# Antibody substitutions against a glutaredoxin domain-containing protein

The target is a glutaredoxin domain-containing protein, or possibly one domain of it. The site is largely helical and rich in charged side chains, and the binder is an antibody Fv.

Target: MLEIFGWDPEDFRCGPCLKAKRLAETRGMVYDFIPLAKEKIEENHALNREELEKRMAEHAIELKTLPQIFFDGKLIGGFDDFKAKIQALEEERWNRM

Starting design: VH: QVQLQQWGAGLLKPSETLSLTCAVYGGSFNSYFWSWIRQPPGKGLEWIGEIFPSGGTDYNPSLKSRVTMSVDTSKNQFSLKVSSVTAADTAVYFCARDGTGPGLMGVWGKGTTVTVSS VL: QSVLTQPPSASGTPGQRVSISCSGSSSDFFSLNVWWYQQLPGTAPKLLIFANNQRPSGVPDRFSGSKSGTSASLAISGLRSEDEADYYCAAYEISDDAFVFGTGTKVTVL

This is the structural model for those sequences.
């Protein structure tokens, strides 16, 4: 399933994070949103950041931006990577029809 | 709850620039995309574009070359400009809040009539 | 460019069922969820159905939606005079990052 690590909307405004949620919803994809924070950091935000950094390191990638999207535990990347992945899958489906 | 109030010049001559503003009351400005939609008399709805308060925009490809949107976060306002107007730009213009799920175009302004004279 | 095509009109008598179709022309339509908006005369549009078939709070259950891979549909059962309005489907089209409204359907109650 999709996991979207993104900025908590109650803490930091993030256009690409909202676009990722919107893309998933407009395609009927089930997702978990996993919030991080910059300013009002609570315990759950700190745990989520630690988990994300661990998973990014397993892919040999330094965490630089949010959102970061995973599908079935595999890193897709940020919003642009997610968009490109969905476009490619939809084009493959169309071409087989 | 959340209310959108919109204003701007209602009568334009061809080649002028259309300019509209929408103010947001009673809700978070910084957590949503904000959209403009128009409707020519007796015609359907046409999405113009959206803007996020940090300045990111998406525009209808058919209008992109003539459209600019902006925000003023200190006033919780966002604005639309359409350059080089013609009679085809005569419409009621709506602002709307853009969220997710039931919040996608879920809150609308009352509309502003813009007429482009011949 | 996505075009969401609807019939220009539909009609029924009070108590009947009216259905409105919405068809897309782009490759992503098969995967798209569709929104439906009602516009009463002289007013701004109001959200009626989201994500193909879900009703927001306050929308009567006589409004229902469905989607297959080739077409979306809005149904109004138990048609009432207050349902006389314009109806628009809409979708978020990924290739242009654009929200797209359908061509619109005028429902008349006879």
């Amino acid at each position: 399933m999709l996991e979207i690590f993104g900025w908590d909307p109650e803490d930091f405004r993030c256009g690409p994070c909202l676009k990722a949620k919107r893309l998933a919803e407009t395609r009927g994809m089930v997702y978990d949103f996993i919030p991080l924070a910059k300013e009002k950091i609570e315990e759950n935000h700190a745990l989520n950041r630690e988990e994300l950094e661990k998973r990014m390191a397993e892919h040999a990638i330094e965490l630089k931006t949010l959102p970061q999207i995973f599908f079935d535990g595999k890193l897709i990347g940020g919003f642009d990577d997610f968009k490109a992945k969905i476009q490619a899958l939809e084009e493959e489906r169309w071409n087989r029809m | 709850q959340v209310q959108l109030q919109q204003w701007g010049a209602g009568l334009l001559k061809p080649s002028e620039t259309l300019s509209l503003t929408c103010a947001v009351y009673g809700g978070s400005f910084n957590s949503y995309f904000w959209s403009w939609i128009r409707q020519p008399p007796g015609k359907g709805l046409e999405w113009i574009g959206e803007i996020f308060p940090s300045g990111g925009t998406d525009y209808n490809p058919s209008l992109k070359s003539r459209v600019t949107m902006s925000v003023d976060t200190s006033k919780n306002q966002f604005s639309l400009k359409v350059s080089s107007v013609t009679a085809a730009d005569t419409a009621v213009y709506f602002c709307a809040r853009d969220g997710t799920g039931p919040g996608l175009m879920g809150v609308w302004g009352k509309g502003t009539t813009v007429t482009v004279s011949s | 460019q996505s075009v969401l095509t609807q019939p220009p009109s539909a009609s029924g008598t009070p108590g009947q069922r009216v259905s409105i179709s919405c068809s897309g022309s782009s490759s992503d339509f098969f995967s798209l969820n569709v929104w439906w908006y009602q516009q009463l005369p002289g007013t701004a549009p109001k959200l009626l159905i989201f994500a193909n078939n879900q009703r927001p709070s306050g929308v009567p259950d006589r409004f229902s939606g469905s989607k297959s891979g080739t077409s979306a549909s809005l149904a109004i059962s138990g048609l009432r005079s207050e349902d006389e309005a314009d109806y628009y489907c809409a979708a978020y089209e990924i290739s242009d990052d654009a929200f797209v409204f359908g061509t619109g359907t005028k429902v008349t109650v006879l």

All structures and binding outcomes here come from computation, not from measurement. Numbering is sequential along each chain. H: and L: mark the antibody's heavy and light chains, and unprefixed residues belong to the target. Each design is made from, and compared with, the best so far, the incumbent.

## Design 1: H:Asn30Met

H:Asn30Met is predicted to be tolerated, and the starting design remains the incumbent. Both asparagine and methionine rest against Arg13 from this CDR-H1 position, so the amide appears dispensable.

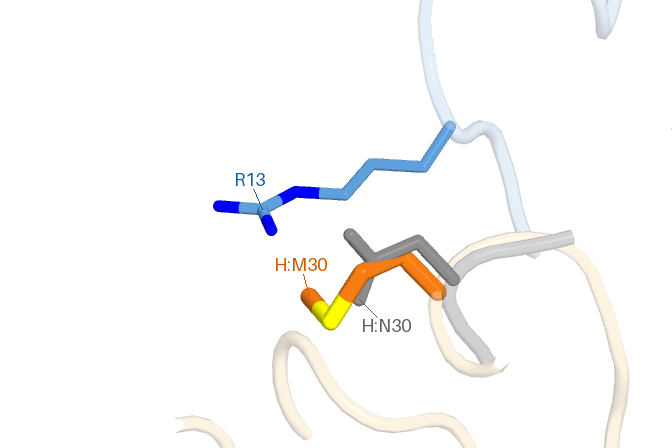
H:Asn30Met beside Arg13, with the old side chain gray, the new one orange and target residues blue. Only one of the repeated predictions is pictured each time, with dashes for its possible hydrogen bonds; some don't hold up in repeat predictions, and the text doesn't count them.

## Design 2: L:Leu32Ala

L:Leu32Ala ranks higher and becomes the incumbent. The CDR-L1 leucine lies against Arg27, whereas alanine only grazes Thr26 and Arg27. Meanwhile L:Phe30 reaches Arg93, and L:Tyr92 gives up its hydrogen bond to Arg22. A smaller side chain may let the loop settle more comfortably, though the contacts alone do not explain the gain.

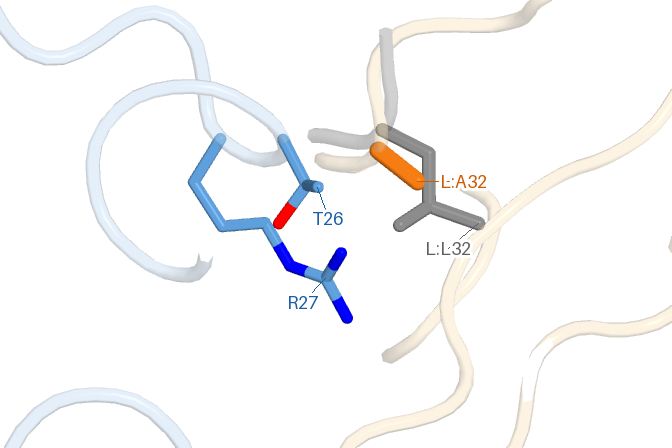
L:Leu32Ala with Thr26 and Arg27.

## Design 3: L:Ile94Gln

With L:Ile94Gln, predicted affinity is lower, so isoleucine stays. From CDR-L3 it nestles among Leu23, Arg27, Lys83, Ile86 and Gln87. Glutamine adds a hydrogen bond to Glu90 but packs only against Leu23 and Gln87, and L:Ser31 loses its bond to Arg93. The new polar contact apparently cannot repay the lost nonpolar packing.

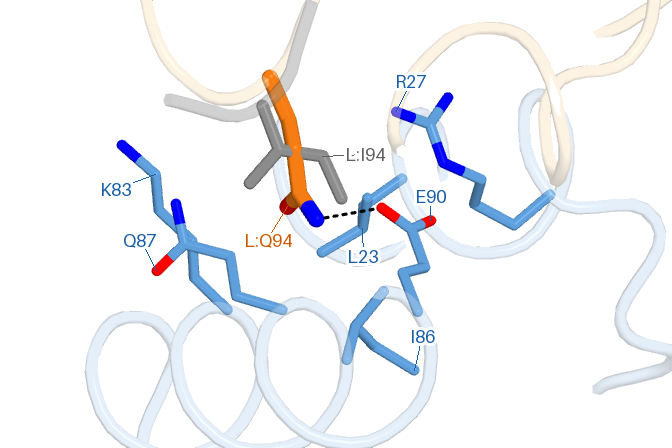
L:Ile94Gln among Leu23, Arg27, Lys83, Ile86, Gln87 and Glu90.

## Design 4: L:Tyr92Glu

L:Tyr92Glu is predicted to be damaging and is dropped. Glutamate preserves this CDR-L3 tyrosine's packing against Thr26 and backbone hydrogen bond to Arg27, while adding a salt bridge to Arg22 and a hydrogen bond to Thr26. Those gains do not explain the result. The cost of burying a charge may contribute, as may the accompanying rearrangement of heavy-chain contacts.

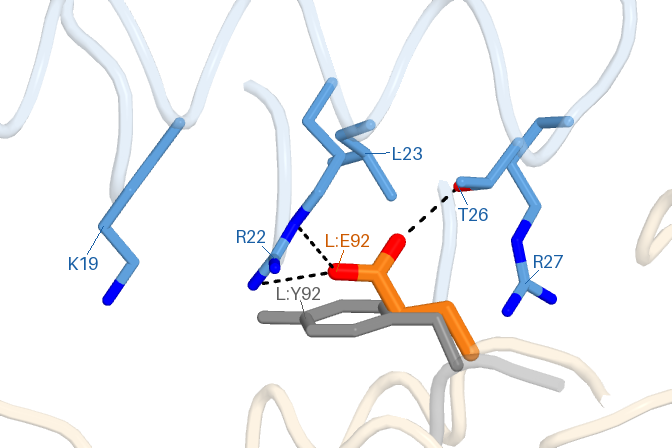
L:Tyr92Glu with Lys19, Arg22, Leu23, Thr26 and Arg27.

## Design 5: L:Ser27Tyr

L:Ser27Tyr ranks about level with the incumbent, which stands. Serine in CDR-L1 already touches Glu90 and Trp94 and hydrogen-bonds to Glu91. Tyrosine keeps these partners and adds packing and a hydrogen bond with Gln87, but the wider footprint brings no evident benefit.

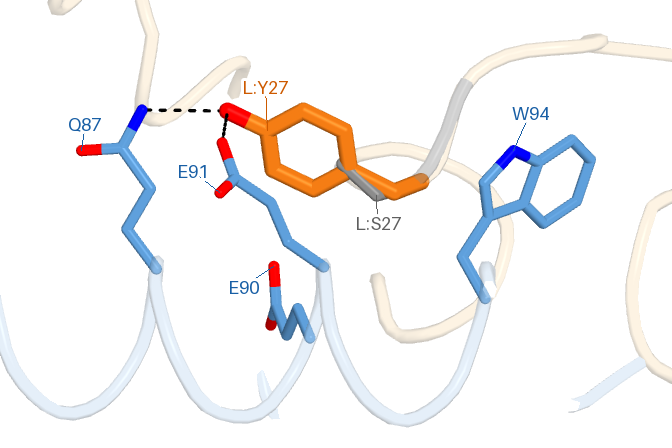
L:Ser27Tyr with Gln87, Glu90, Glu91 and Trp94.

## Design 6: L:Asp97Glu

Predicted affinity is essentially unchanged by L:Asp97Glu, and aspartate is retained. Either acid pairs with Lys83 from CDR-L3. The longer glutamate also forms a salt bridge to Lys19 and touches Phe79, but it approaches the like-charged Asp80, and L:Asp28 loses its salt bridge to Arg27. Gains and losses plausibly cancel.

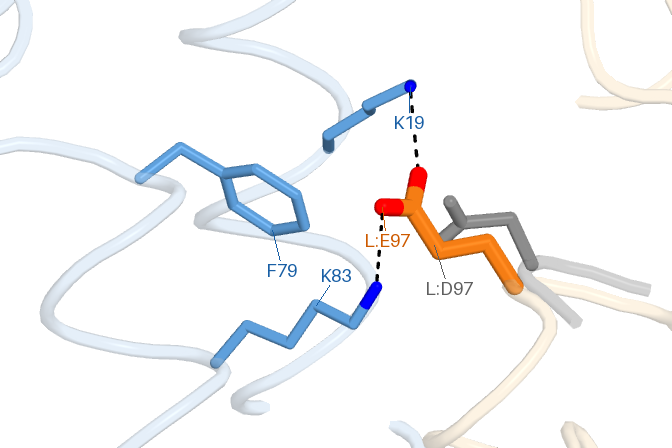
L:Asp97Glu with Lys19, Phe79 and Lys83.

## Design 7: L:Ile94Tyr

The modelled interface deteriorates with L:Ile94Tyr, which is set aside. Tyrosine keeps most of isoleucine's neighbours and reaches Glu90, but loses both the packing and the backbone hydrogen bond with Lys83. The salt bridge between L:Asp28 and Arg27 also goes. The ring probably fits poorly in a space that suits a branched aliphatic group.

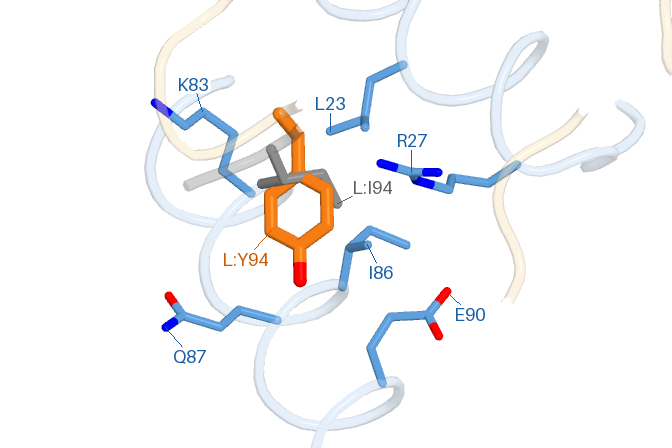
L:Ile94Tyr among Leu23, Arg27, Lys83, Ile86, Gln87 and Glu90.

## Design 8: H:Phe52Tyr

H:Phe52Tyr is predicted to be tolerated, without displacing the incumbent. In CDR-H2, either ring lies along Arg13, Cys14, Gly15 and Leu18. The hydroxyl adds a hydrogen bond to the Cys14 backbone, which may do little more than replace a bond to water.

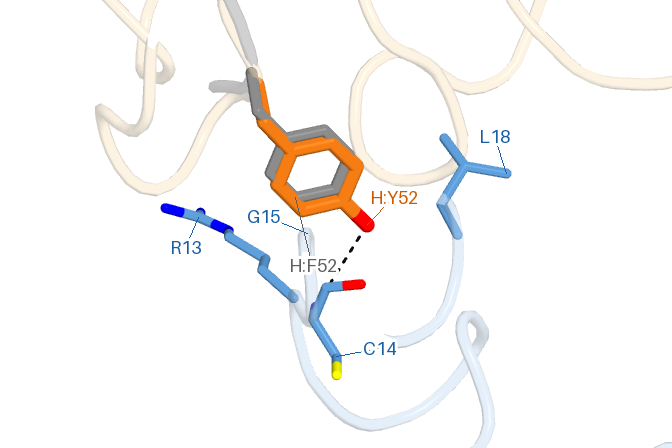
H:Phe52Tyr with Arg13, Cys14, Gly15 and Leu18.

## Design 9: L:Asp97Ile

The L:Asp97Ile design is expected to be a weaker binder and is not kept. Isoleucine leans on Phe79 and Lys83 but cannot reproduce aspartate's salt bridge to that lysine. Since glutamate is tolerated here, the negative charge seems to matter more than side-chain length.

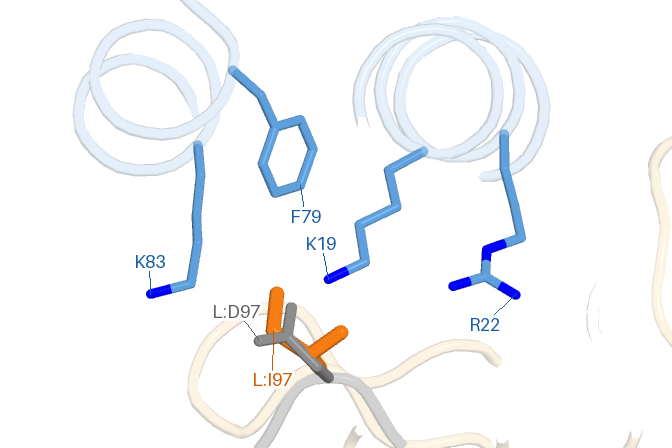
L:Asp97Ile with Lys19, Arg22, Phe79 and Lys83.

## Design 10: L:Asn33Asp

L:Asn33Asp makes little difference to the ranking, so asparagine stays in CDR-L1. Both residues pack against Thr26 and share a backbone-to-backbone hydrogen bond with it. Aspartate cannot donate asparagine's hydrogen bond to the Glu25 backbone, so that bond is presumably minor or its loss compensated.

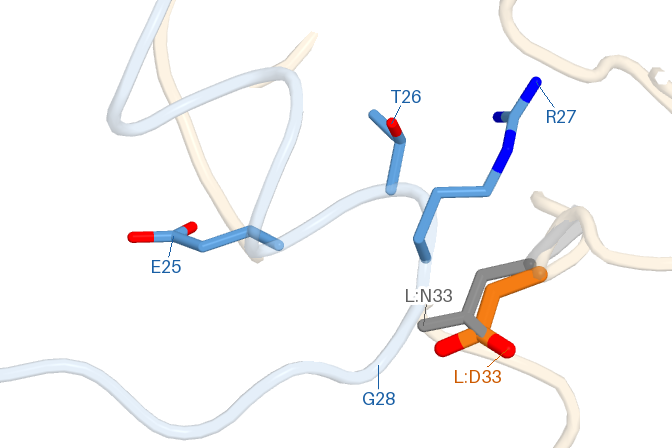
L:Asn33Asp with Glu25, Thr26, Arg27 and Gly28.

## Design 11: L:Ile94Phe

L:Ile94Phe ranks lower and is discarded. Phenylalanine holds on to Leu23, Arg27 and Lys83 but loses isoleucine's contacts with Ile86 and Gln87, while L:Phe30 and L:Ser31 let go of Arg93. Taken with glutamine and tyrosine, this suggests that shape matters here as well as hydrophobicity.

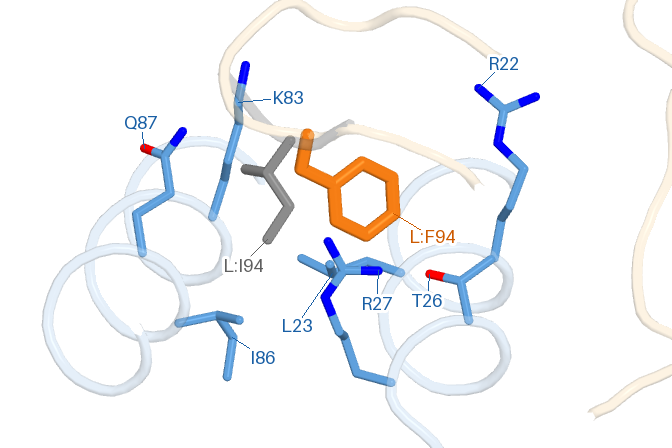
L:Ile94Phe with neighbours including Leu23, Arg27, Lys83, Ile86 and Gln87.

## Design 12: H:Asn30Trp

H:Asn30Trp leaves predicted affinity about where it was, and the incumbent holds. Like asparagine and methionine, the much larger tryptophan simply rests against Arg13. The position seems to have room to spare and little chemical preference.

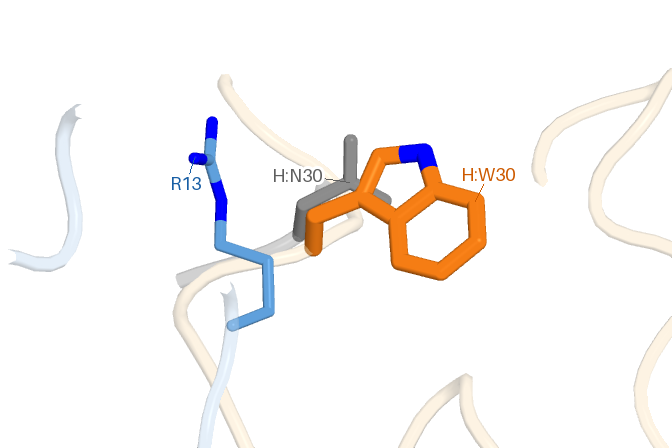
H:Asn30Trp beside Arg13.

## Design 13: H:Phe33Leu

H:Phe33Leu is predicted to be advantageous and joins L:Leu32Ala in the incumbent. Phenylalanine in CDR-H1 spans Gly15, Leu18 and Lys19, while leucine touches only Leu18. Around it, H:Ser28 gains a hydrogen bond to Glu10, H:Asn30 meets Pro9, and H:Phe52 trades Arg13 and Cys14 for Lys19. The benefit may come from this reseating of the heavy-chain loops.

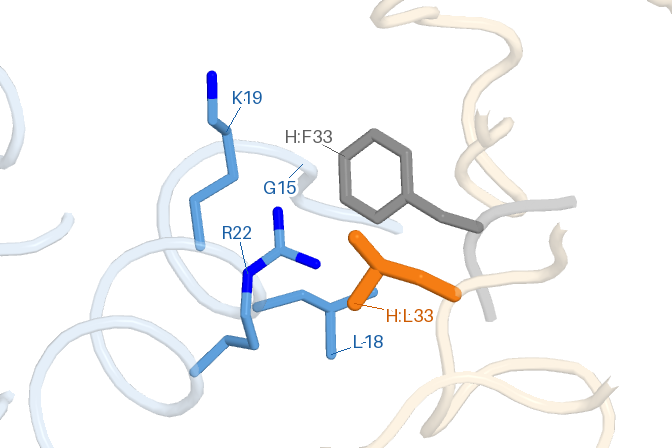
H:Phe33Leu with Gly15, Leu18, Lys19 and Arg22.

## Design 14: H:Phe52Asp

The modelled interface improves with H:Phe52Asp, which is carried forward. The ring contacts Gly15 and Lys19, and aspartate keeps only Gly15. However, H:Leu33 now extends to Lys19 and Arg22, and H:Ser31 meets Pro9. Removing bulk, which tyrosine did not do, may let these neighbours close in. An acid could also suit this basic region, although it forms no salt bridge in the model.

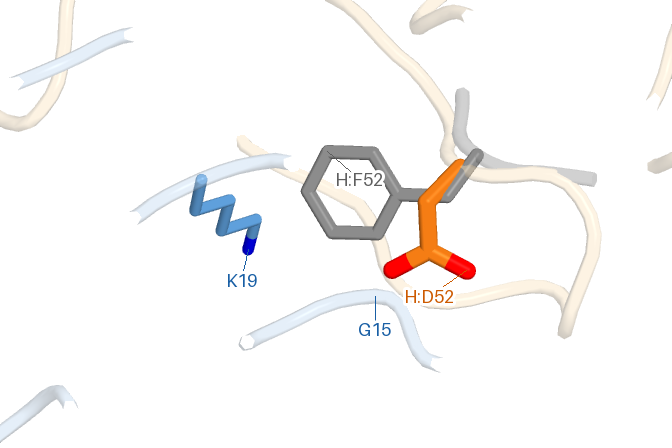
H:Phe52Asp with Gly15 and Lys19.

## Design 15: L:Phe30Val

L:Phe30Val ranks alongside the incumbent and is not adopted. The CDR-L1 phenylalanine covers Trp94 and Met97, whereas valine covers Arg93 and Trp94. One patch of packing seems to serve as well as the other, even though L:Asp28 loses its salt bridge to Arg27.

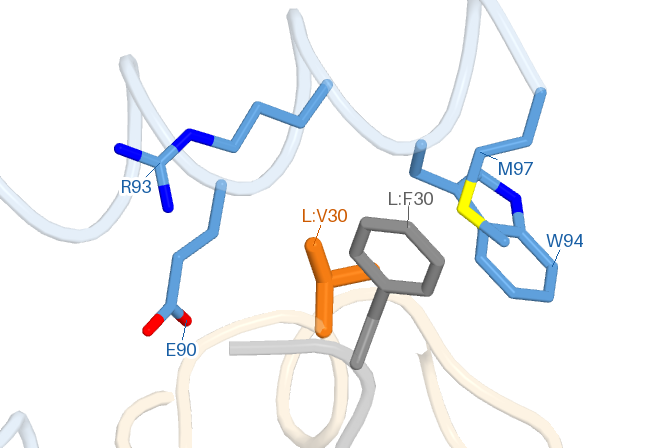
L:Phe30Val with Glu90, Arg93, Trp94 and Met97.

## Design 16: H:Ser31Gly

The H:Ser31Gly design is expected to bind about as well as the incumbent, which is retained. Serine in CDR-H1 touches Pro9 and hydrogen-bonds to Glu10, while glycine merely brushes these residues and Leu18. The serine's contacts appear to contribute little.

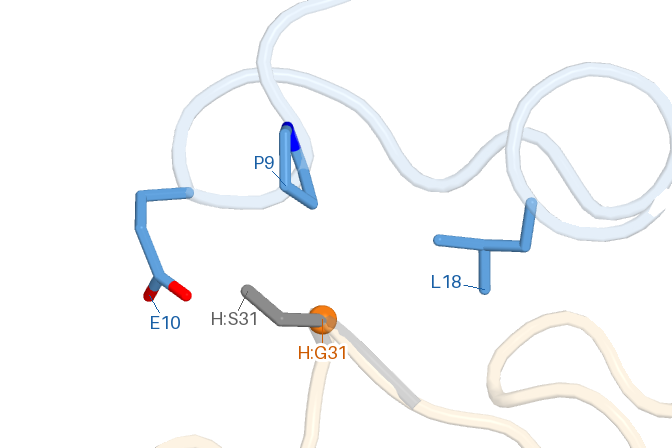
H:Ser31Gly with Pro9, Glu10 and Leu18.

## Design 17: H:Asp98Thr

H:Asp98Thr is predicted to be tolerated, and the incumbent is unchanged. The CDR-H3 aspartate forms a salt bridge with Arg22, which threonine scarcely reaches. H:Glu50 also pairs with that arginine, perhaps making this acid redundant.

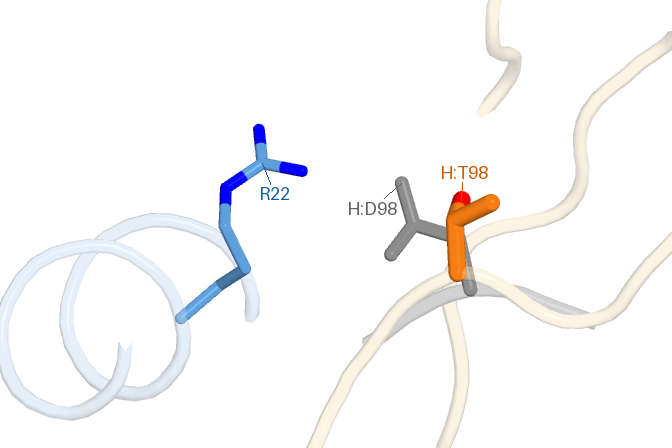
H:Asp98Thr beside Arg22.

## Design 18: L:Phe30Ile

With L:Phe30Ile the modelled interface is neither clearly better nor worse, so phenylalanine stays. Isoleucine keeps Trp94 and Met97 and adds Glu90 and Arg93, while L:Asp28 again parts from Arg27. As with valine, an aliphatic side chain seems able to stand in for the ring.

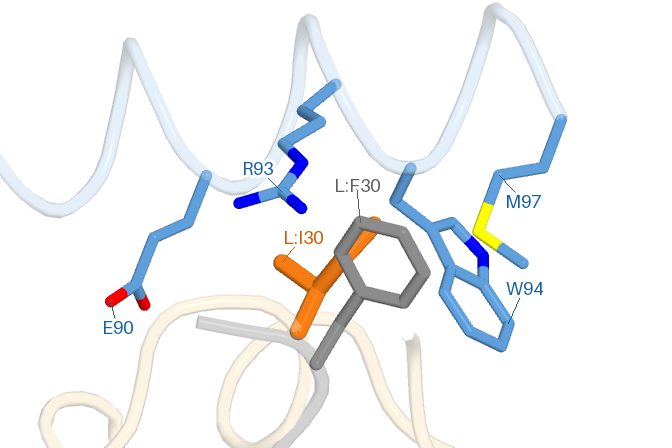
L:Phe30Ile with Glu90, Arg93, Trp94 and Met97.

## What the predictions favor

The best design is design 14, carrying L:Leu32Ala/H:Phe33Leu/H:Phe52Asp. It ranks far higher than the start, and its interface is predicted with confidence.

Final design: VH: QVQLQQWGAGLLKPSETLSLTCAVYGGSFNSYLWSWIRQPPGKGLEWIGEIDPSGGTDYNPSLKSRVTMSVDTSKNQFSLKVSSVTAADTAVYFCARDGTGPGLMGVWGKGTTVTVSS VL: QSVLTQPPSASGTPGQRVSISCSGSSSDFFSANVWWYQQLPGTAPKLLIFANNQRPSGVPDRFSGSKSGTSASLAISGLRSEDEADYYCAAYEISDDAFVFGTGTKVTVL

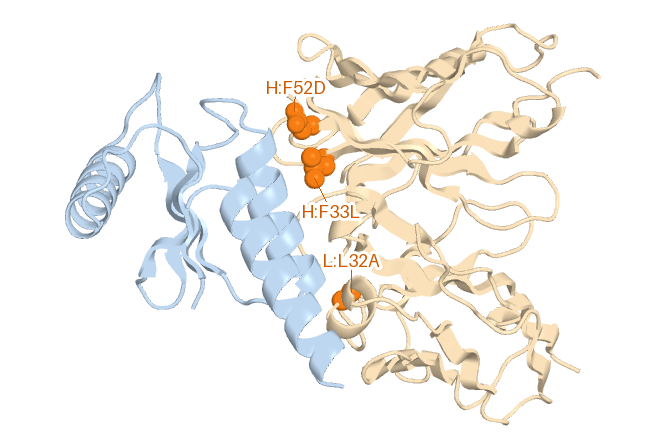
The final complex, with the target pale blue, the binder pale orange and side chains that differ from the start as orange spheres.

On the light chain, the predictions favor a branched aliphatic residue, L:Ile94, between Leu23 and Ile86. They also favor L:Tyr92 against Arg22 and Thr26, and an acid at L:97 facing Lys83. These are the positions where substitution proves costly in the models, so avoid glutamine or aromatic rings at L:94, glutamate at L:92 and a hydrophobic replacement at L:97.

Elsewhere, less bulk is preferred: alanine at L:32, leucine at H:33 against Leu18, Lys19 and Arg22 and, with that leucine in place, aspartate at H:52 beside Gly15. H:Glu50 and H:Asp58 supply salt bridges to Arg22 and Lys19, although neither is tested by substitution.

Positions H:30, H:31, H:98, L:27, L:30 and L:33 accept the alternatives tried without benefit. Across these designs, extra contacts alone do not raise predicted affinity, and the target appears to prefer side chains that leave the surrounding loops room to fit.